# A minibinder against a PrcB family protein

The target was a protease complex subunit of the PrcB family from a Clostridiales bacterium, possibly a single domain of that protein. Its site comprised an exposed strand edge, an adjacent helical face and nearby loops.

Target sequence: MRKSTHCAPSVINCGARKGCRRVPEVPELEFRSISIFQAPPQVERMVQQQRKEEGAAVYVSDDAVYIVVARGEKPTGGYGIKVVDIKEEGGDFDVHVEYSDPKPGQMVAQVVTHPFAVVKADLKDISRDTSFRFYIDGNRSWVHTARYLGE

Starting binder, 66 residues: VRFFKDSGGALAMEIDDDEPLLSVRFKDGTLFLFDNETEQNYIFDVKDELSAINVVLAFAELKKKQ

Structure prediction before any mutation:
């Protein structure tokens, strides 16, 4: 299982020694993980409707960008999903996502779950043509444009 | 453990007075749960409020064992 924190504990510029750790990177774009309760009601409805589908979506409401990533239906607790970075690339955005699974022998809730993540991001120069490219554990998965809510 | 309704009418749960461990909303057969420690959101399909409460308690119990 991956930890929710991905920052390296030490800061060394990799010009120093073999085995040096990468300098902890400040995210290029500011975003924060939020509860679904802090998202617009339309986002909550869409997430509920799509809860059983692994996927991603991007919403714009009131000048805020909401990014949703979902794992679909899982047989137990212990499954997670997190947006770990967002980077601008040529006017488009790369969204880096990490999955986590329960470890063998881990105690987990014995209930069907639908894990998902919502992030709120301050992204500039977003248009209906802007692409969001999703990477799950480094592998390309989806490409979406933003859905503008309330227009 | 304390249950209350938030400003949106959702049922919320607090385990600790300083910071809620889990935040939840149950409505129309759908339970939303947010783990304030891990920042993980979940949706559950549950038939009634009692079933929703049982799911929340199961999650809270496992977090206490960590």
């Amino acid at each position: 299982m991956r930890k929710s924190t991905h920052c390296a504990p030490s800061v060394i510029n990799c010009g120093a020694r073999k085995g040096c750790r990468r300098v902890p990177e400040v995210p290029e774009l500011e975003f924060r993980s939020i509860s679904i309760f802090q998202a617009p009601p339309q986002v909550e409805r869409m997430v509920q409707q799509q809860r059983k589908e692994e996927g991603a979506a991007v919403y714009v409401s009131d000048d805020a960008v909401y990014i949703v990533v979902a794992r679909g239906e899982k047989p137990t607790g212990g499954y997670g999903i997190k947006v770990v970075d967002i980077k601008e690339e040529g006017g488009d955005f790369d969204v880096h996502v990490e999955y986590s699974d329960p470890k063998p022998g881990q105690m987990v809730a014995q209930v069907v779950t639908h894990p998902f993540a919502v992030v709120k991001a301050d992204l500039k120069d977003i248009s209906r043509d802007t692409s969001f490219r999703f990477y799950i554990d480094g592998n390309r998965s989806w490409v979406h444009t933003a859905r503008y809510l309330g227009e | 453990v304390r249950f209350f309704k938030d400003s949106g009418g959702a049922l919320a749960m607090e385990i600790d007075d300083d910071e809620p461990l889990l935040s939840v909303r149950f409505k129309d057969g759908t339970l939303f749960l947010f783990d304030n420690e891990t920042e993980q959101n979940y949706i559950f399909d549950v038939k009634d409020e009692l079933s929703a409460i049982n799911v929340v308690l199961a999650f809270a119990e496992l977090k206490k064992k960590q």

All structures and outcomes here were predicted by a model, and experiments might show different effects on binding.

At the outset, binder strand 5 paired with the target backbone at H114 and F116. Strands 3 and 4 faced target I34 to F37, E44 and Q48, while the binder helix lay against target M107 to A109. Each mutant was made from the incumbent, the best design so far, and compared with it. Substitutions always refer to the binder.

## Strand 5 and the surrounding scaffold

Q40N/E49L/L62A ranked far lower than the starting design. Binder Q40 had hydrogen-bonded to the backbone of target I81 and F116, but the shorter asparagine kept only the bond to I81. A62 gave up leucine's packing on target M107, V108 and A109, and position 49 had no steady contact in either form. The pose shifted, and binder I43 lost its backbone bonds to target H114. Disturbed strand pairing may explain the drop, though no single substitution could be blamed.

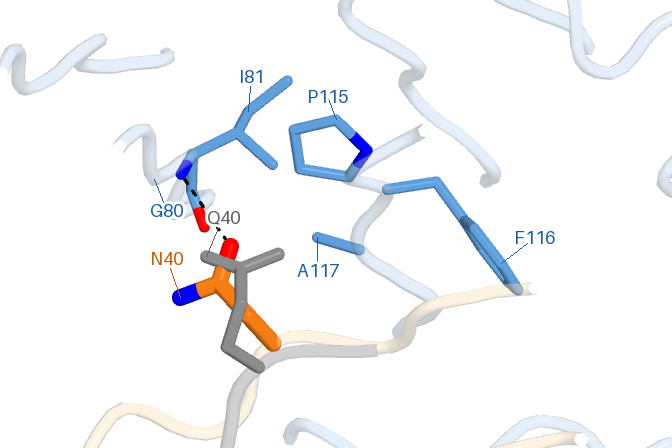
Q40N beside target G80, I81 and F116, with the old side chain in gray, the new one in orange and target residues in blue. In every panel, a dashed line is a polar contact in that particular model; the description keeps to bonds found in a majority of the models.

With F32M/Q40D/L62F, the modelled interface deteriorated sharply. M32 still lay against target I36, F37, E44 and Q48, and F62 retained the leucine's partners. The clearest change was at D40, which only grazed target I81. A charged aspartate cannot donate hydrogen bonds as glutamine does, so it plausibly suited this stretch of backbone poorly, although the other substitutions may have contributed.

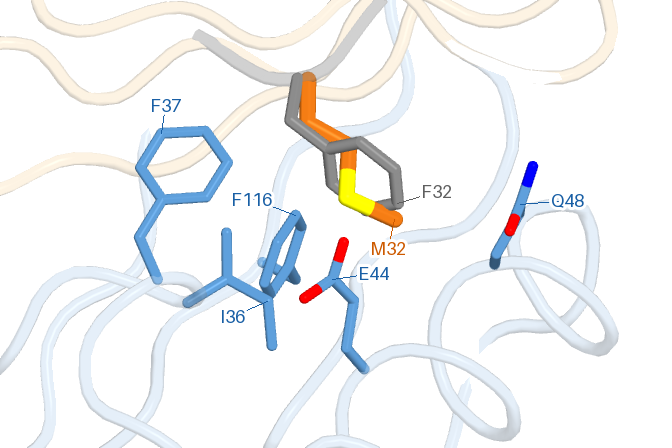
F32M among target I36, F37, E44, Q48 and F116.

E14V left the ranking essentially unchanged, and the starting design remained the incumbent. Neither glutamate nor valine at this strand 2 position made lasting contact with the target, which probably explains why removing the charge mattered so little.

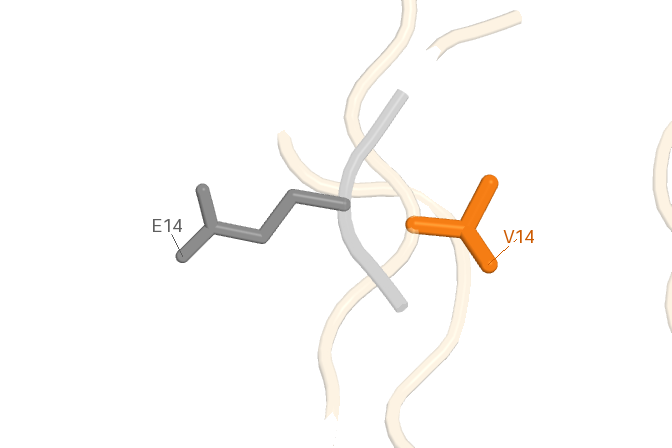
E14V, with no target residue close enough to be drawn.

Q40L/N41I/I43H was expected to reduce affinity greatly. The mutant could not be placed on the target with confidence, so its contacts were unknown. Originally, binder Q40 and N41 had offered amides to the target backbone, N41 bonding to I34 and I36, while binder I43 had rested on target V47, R51 and F116. Making the amides hydrophobic and the isoleucine polar probably mismatched the strand's chemistry with its partners.

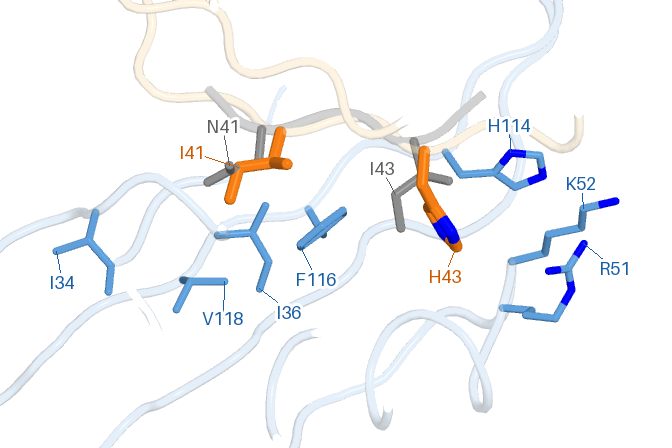
N41I and I43H with target I34, I36, R51, H114 and F116.

## The sheet facing the target's helices and strand edge

V24A ranked higher and became the incumbent. Both valine and alanine only brushed target F37, so the benefit was probably indirect. Binder F32 gained packing on target F116, while binder R25 lost its salt bridge to target E44. A smaller residue in strand 3 may have let the sheet settle more closely on the hydrophobic surface.

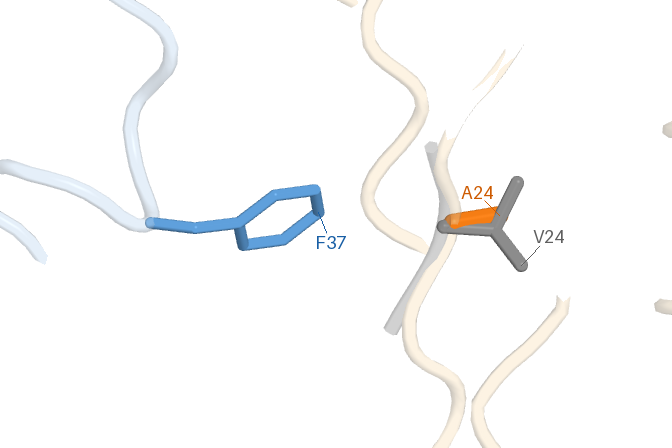
V24A near target F37.

Adding S7K/F32I/Q40N was expected to hurt. Binder F32 had spanned target I36, F37, E44, Q48 and F116, whereas the more compact isoleucine reached only F37 and Q48. N40 again lacked the bond to target F116, and loop position 7 stayed clear of the target. Reduced coverage at 32 was a plausible cause, but it was not isolated.

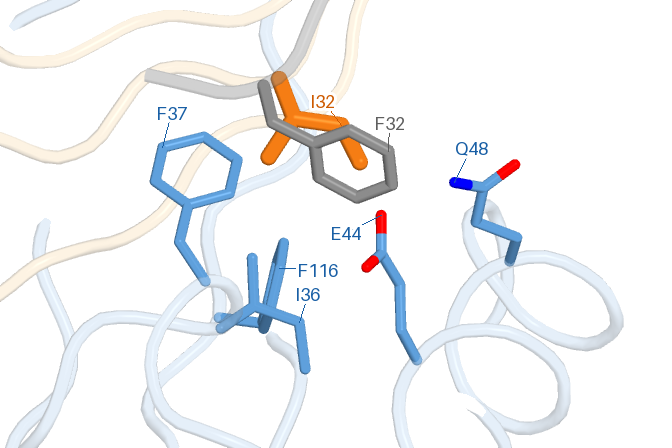
F32I with target I36, F37, E44, Q48 and F116.

T30I ranked level with the incumbent and was not kept. Isoleucine could not reproduce threonine's hydrogen bond to target Q48, but it still leaned on that residue. The hydroxyl therefore seemed dispensable when packing remained.

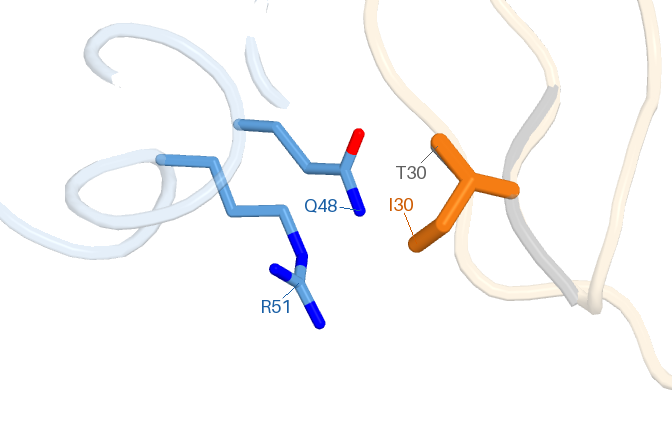
T30I beside target Q48 and R51.

Q40N alone made no appreciable difference to the ranking and was not adopted. Asparagine kept the contact with target G80 and the backbone bond to I81 but lost the bond to F116, while binder Y42 gained one to the backbone of target Y79. A shorter amide was evidently tolerated, so Q40N by itself was unlikely to explain the earlier losses.

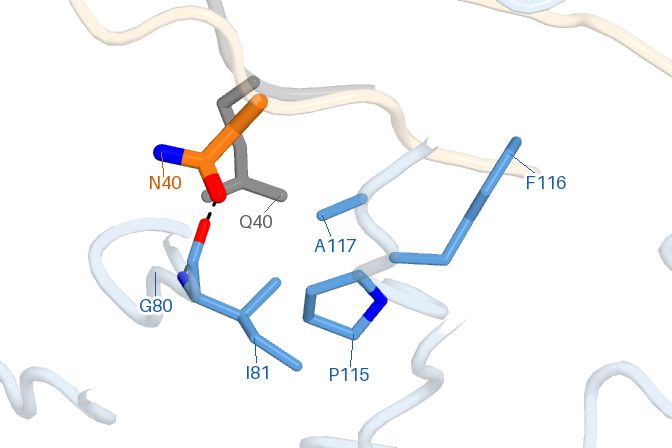
Q40N with target G80, I81, P115, F116 and A117.

The modelled interface deteriorated greatly with F34L. Phenylalanine had covered target I34 and S35, but leucine touched only S35. Binder S23 also came away from target F37, and binder N41 from target S35. New contacts made by binder I43 and F44 apparently did not make up for this looser fit around target I34 to F37.

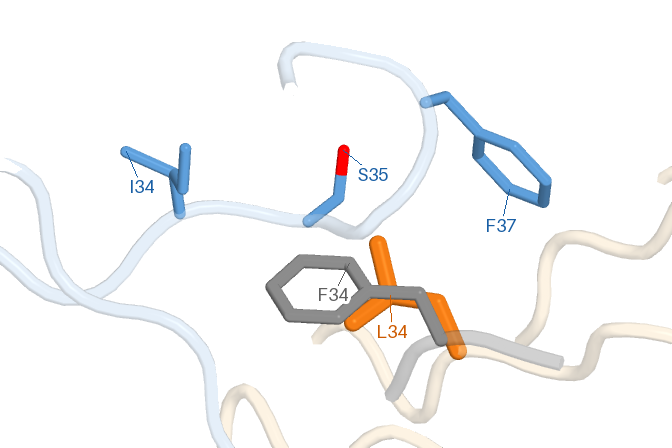
F34L next to target I34, S35 and F37.

R25Q was expected to reduce affinity. Glutamine rested on target F37 as arginine had, and the salt bridge to target E44 was already absent in the incumbent. Several contacts shifted elsewhere, including loss of the hydrogen bond from binder T30 to target Q48. Arginine's longer, cationic side chain may suit an aromatic neighbour better, but the contacts gave no clear explanation.

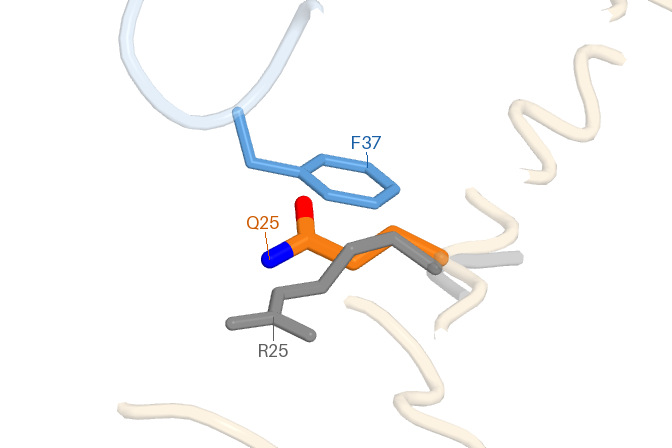
R25Q against target F37.

## Strands 3 to 5 and the binder helix

F34H/Q40F/F44W ranked far below the incumbent. The more polar H34 made no steady contact, abandoning target I34 and S35. F40 exchanged its backbone hydrogen bonds for packing on target Y79, G80, K82 and S100. W44 kept target T113 and bonded to the backbone of V112, but left V111. Binder N41 also lost its bond to target I34. Added aromatic bulk seemed a poor replacement for the original contacts, although the substitutions' effects could not be separated.

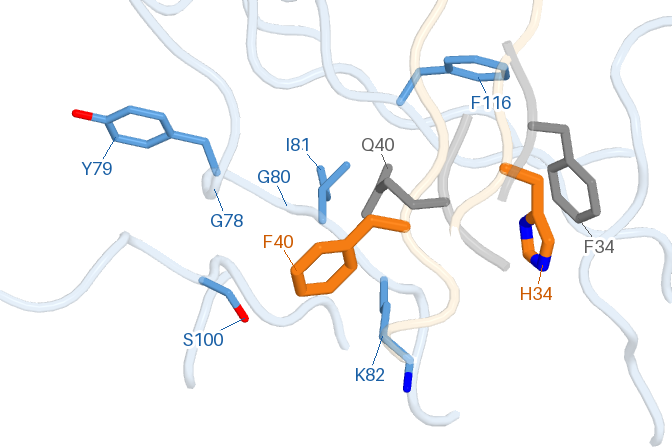
Q40F and F34H, with target Y79, G80, I81, K82, S100 and F116.

For F34Y/F44V/L62A, the modelled interface was about as good as before, and the incumbent stayed. Tyrosine preserved the ring's contacts with target I34 and S35, and V44 still met target V111 and T113. A62 retained target M107 and V108 but not A109, while binder V55 and F59 picked up target V111 and T113, respectively. Smaller side chains at 44 and 62 were thus tolerated in this combination, perhaps because their neighbours compensated.

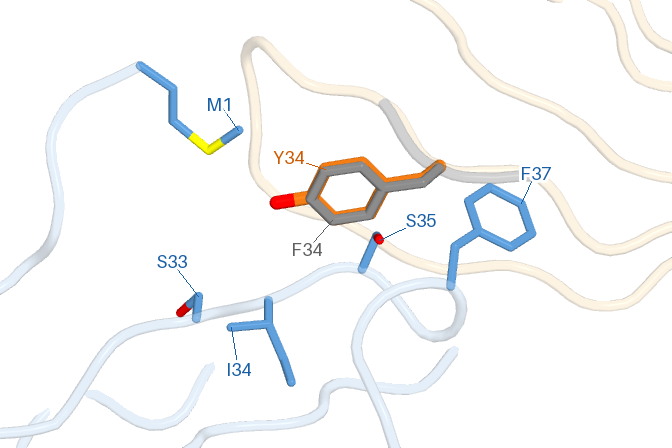
F34Y near target S33, I34, S35 and F37.

A24I ranked lower. Isoleucine, like alanine, scarcely reached target F37, but the changes seen with V24A were reversed: binder R25 regained its salt bridge to target E44, and binder F32 lost target F116. Valine and isoleucine thus both trailed alanine, suggesting that bulk here held the sheet in a less favorable position.

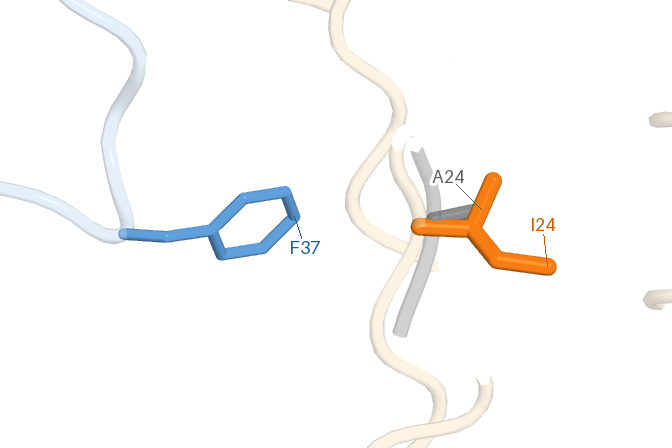
A24I near target F37.

F34V/E39F/K65A was expected to enhance affinity and became the new incumbent, retaining V24A. Binder E39 had touched target S33 and formed a salt bridge with K82. F39 gave up that bridge and spread across target S33, I34 and S35, while V34 now met target S35 and F37. The new ring may have taken over coverage of target I34, which the F34L mutant had lacked. A65 removed only a glancing contact with target M107. The gain belonged to the set, since none of these substitutions was tested alone.

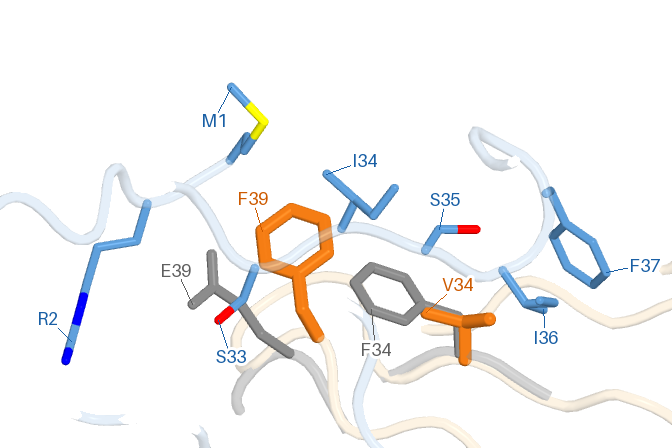
E39F and F34V along target S33, I34, S35, I36 and F37.

S23L was expected to hurt badly. Serine had sat against target F37, yet the larger leucine made no stable target contact. The surrounding sheet rearranged: binder R25 left target F37, binder F32 left target E44, and binder F26 moved onto target I36 and E44. There was probably too little room for leucine in the original arrangement.

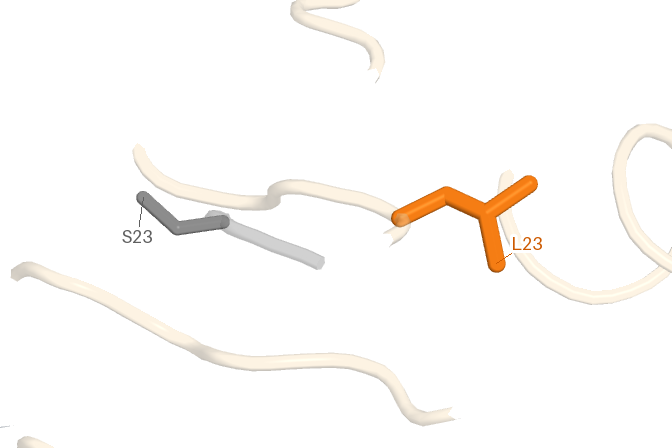
S23L, with the old binder laid onto the new pose and no target residue near enough to be drawn.

With T30I/V34F/A60I, the modelled interface deteriorated. The restored F34 reclaimed target I34 but left F37, and binder F39 lost target I34 and S35. I30 dropped the hydrogen bond to target Q48, a change tolerated earlier, and position 60 remained off the interface. The rings at 34 and 39 may have competed for the same surface.

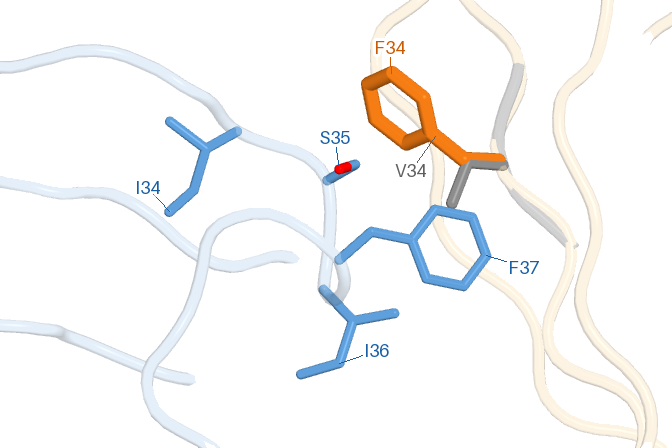
V34F with target I34, S35, I36 and F37.

V34F/Q40N/L62A also ranked lower. Again, F34 occupied target I34 and S35 while binder F39 lost both. N40 kept its backbone bond to target I81 but not F116, and A62 touched only target V108. Because Q40N and L62A had each appeared in a neutral mutant, the result supported competition between the rings without proving it.

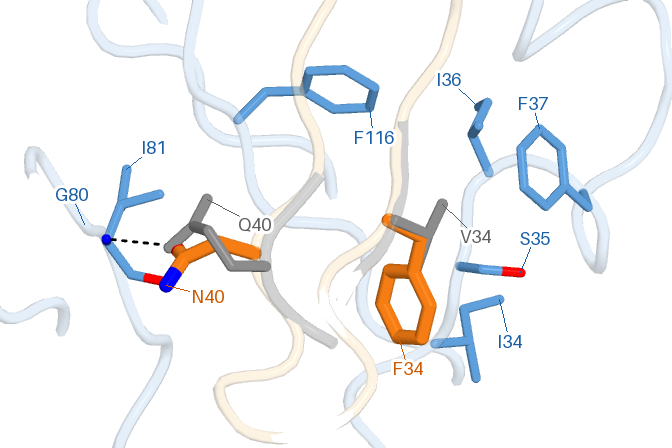
Q40N and V34F with target I34, S35, F37, G80, I81 and F116.

F44V was expected neither to help nor to hurt, and it was not carried forward. Valine met target V111 and T113 just as phenylalanine had. A modest hydrophobic side chain appeared sufficient on this side of strand 5.

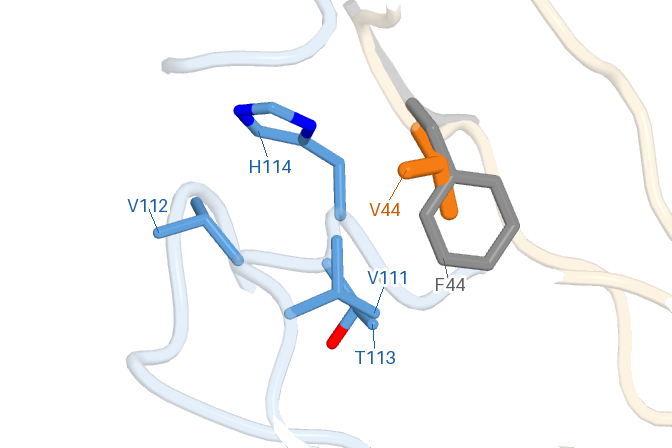
F44V beside target V111, V112, T113 and H114.

A24Q/F32L/F59G ranked much lower. Q24 put bulk back into strand 3 while still only skimming target F37. L32 kept target F37, E44 and F116 and added Q48, but lost I36. G59 abandoned target A109, and binder V55 lost target V111. Glycine may also have destabilized the helix, so any of these substitutions could have contributed.

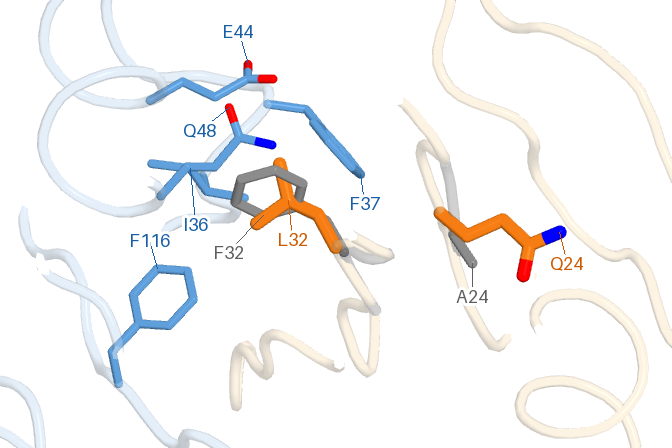
F32L and A24Q with target I36, F37, E44, Q48 and F116.

## What the target wants from a binder

The best design carried V24A/F34V/E39F/K65A. It ranked higher than the starting design, and its interface was predicted with confidence.

Final binder: VRFFKDSGGALAMEIDDDEPLLSARFKDGTLFLVDNETFQNYIFDVKDELSAINVVLAFAELKKAQ

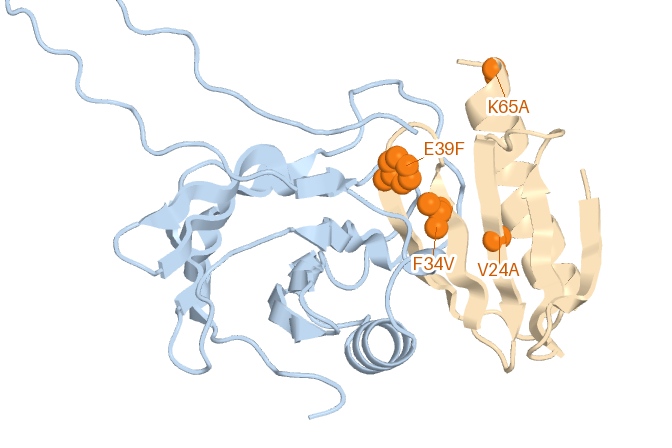
The final complex, with the target in pale blue, the binder in pale orange and side chains that differ from the start as orange spheres.

The predictions favored a binder strand paired with target H114 and F116. Along it, they favored an amide at binder position 40 for the backbone of target I81, N41 for the backbone of target I34 and I36, and hydrophobic I43 against target V47, R51 and F116. Support for N41 and I43 came from their contacts and one combined mutant. Binder D45 kept a salt bridge to target R51 but was never varied.

Around target F37, the predictions favored small residues at binder positions 23 and 24, arginine at 25 and phenylalanine at 32, though the last was only replaced in combinations. Target I34 appeared to want a ring over it, supplied by binder position 34 or, in the best design, by F39 with valine at 34. Binder V55, F59 and L62 provided hydrophobic contact with the target loop from M107 to V111, while positions 14, 30 and 44 tolerated the single substitutions tried.

The changes to avoid, on these predictions, were enlarging binder positions 23 or 24, leaving target I34 uncovered, placing rings at both binder positions 34 and 39, and stripping the hydrogen-bonding amides from strand 5.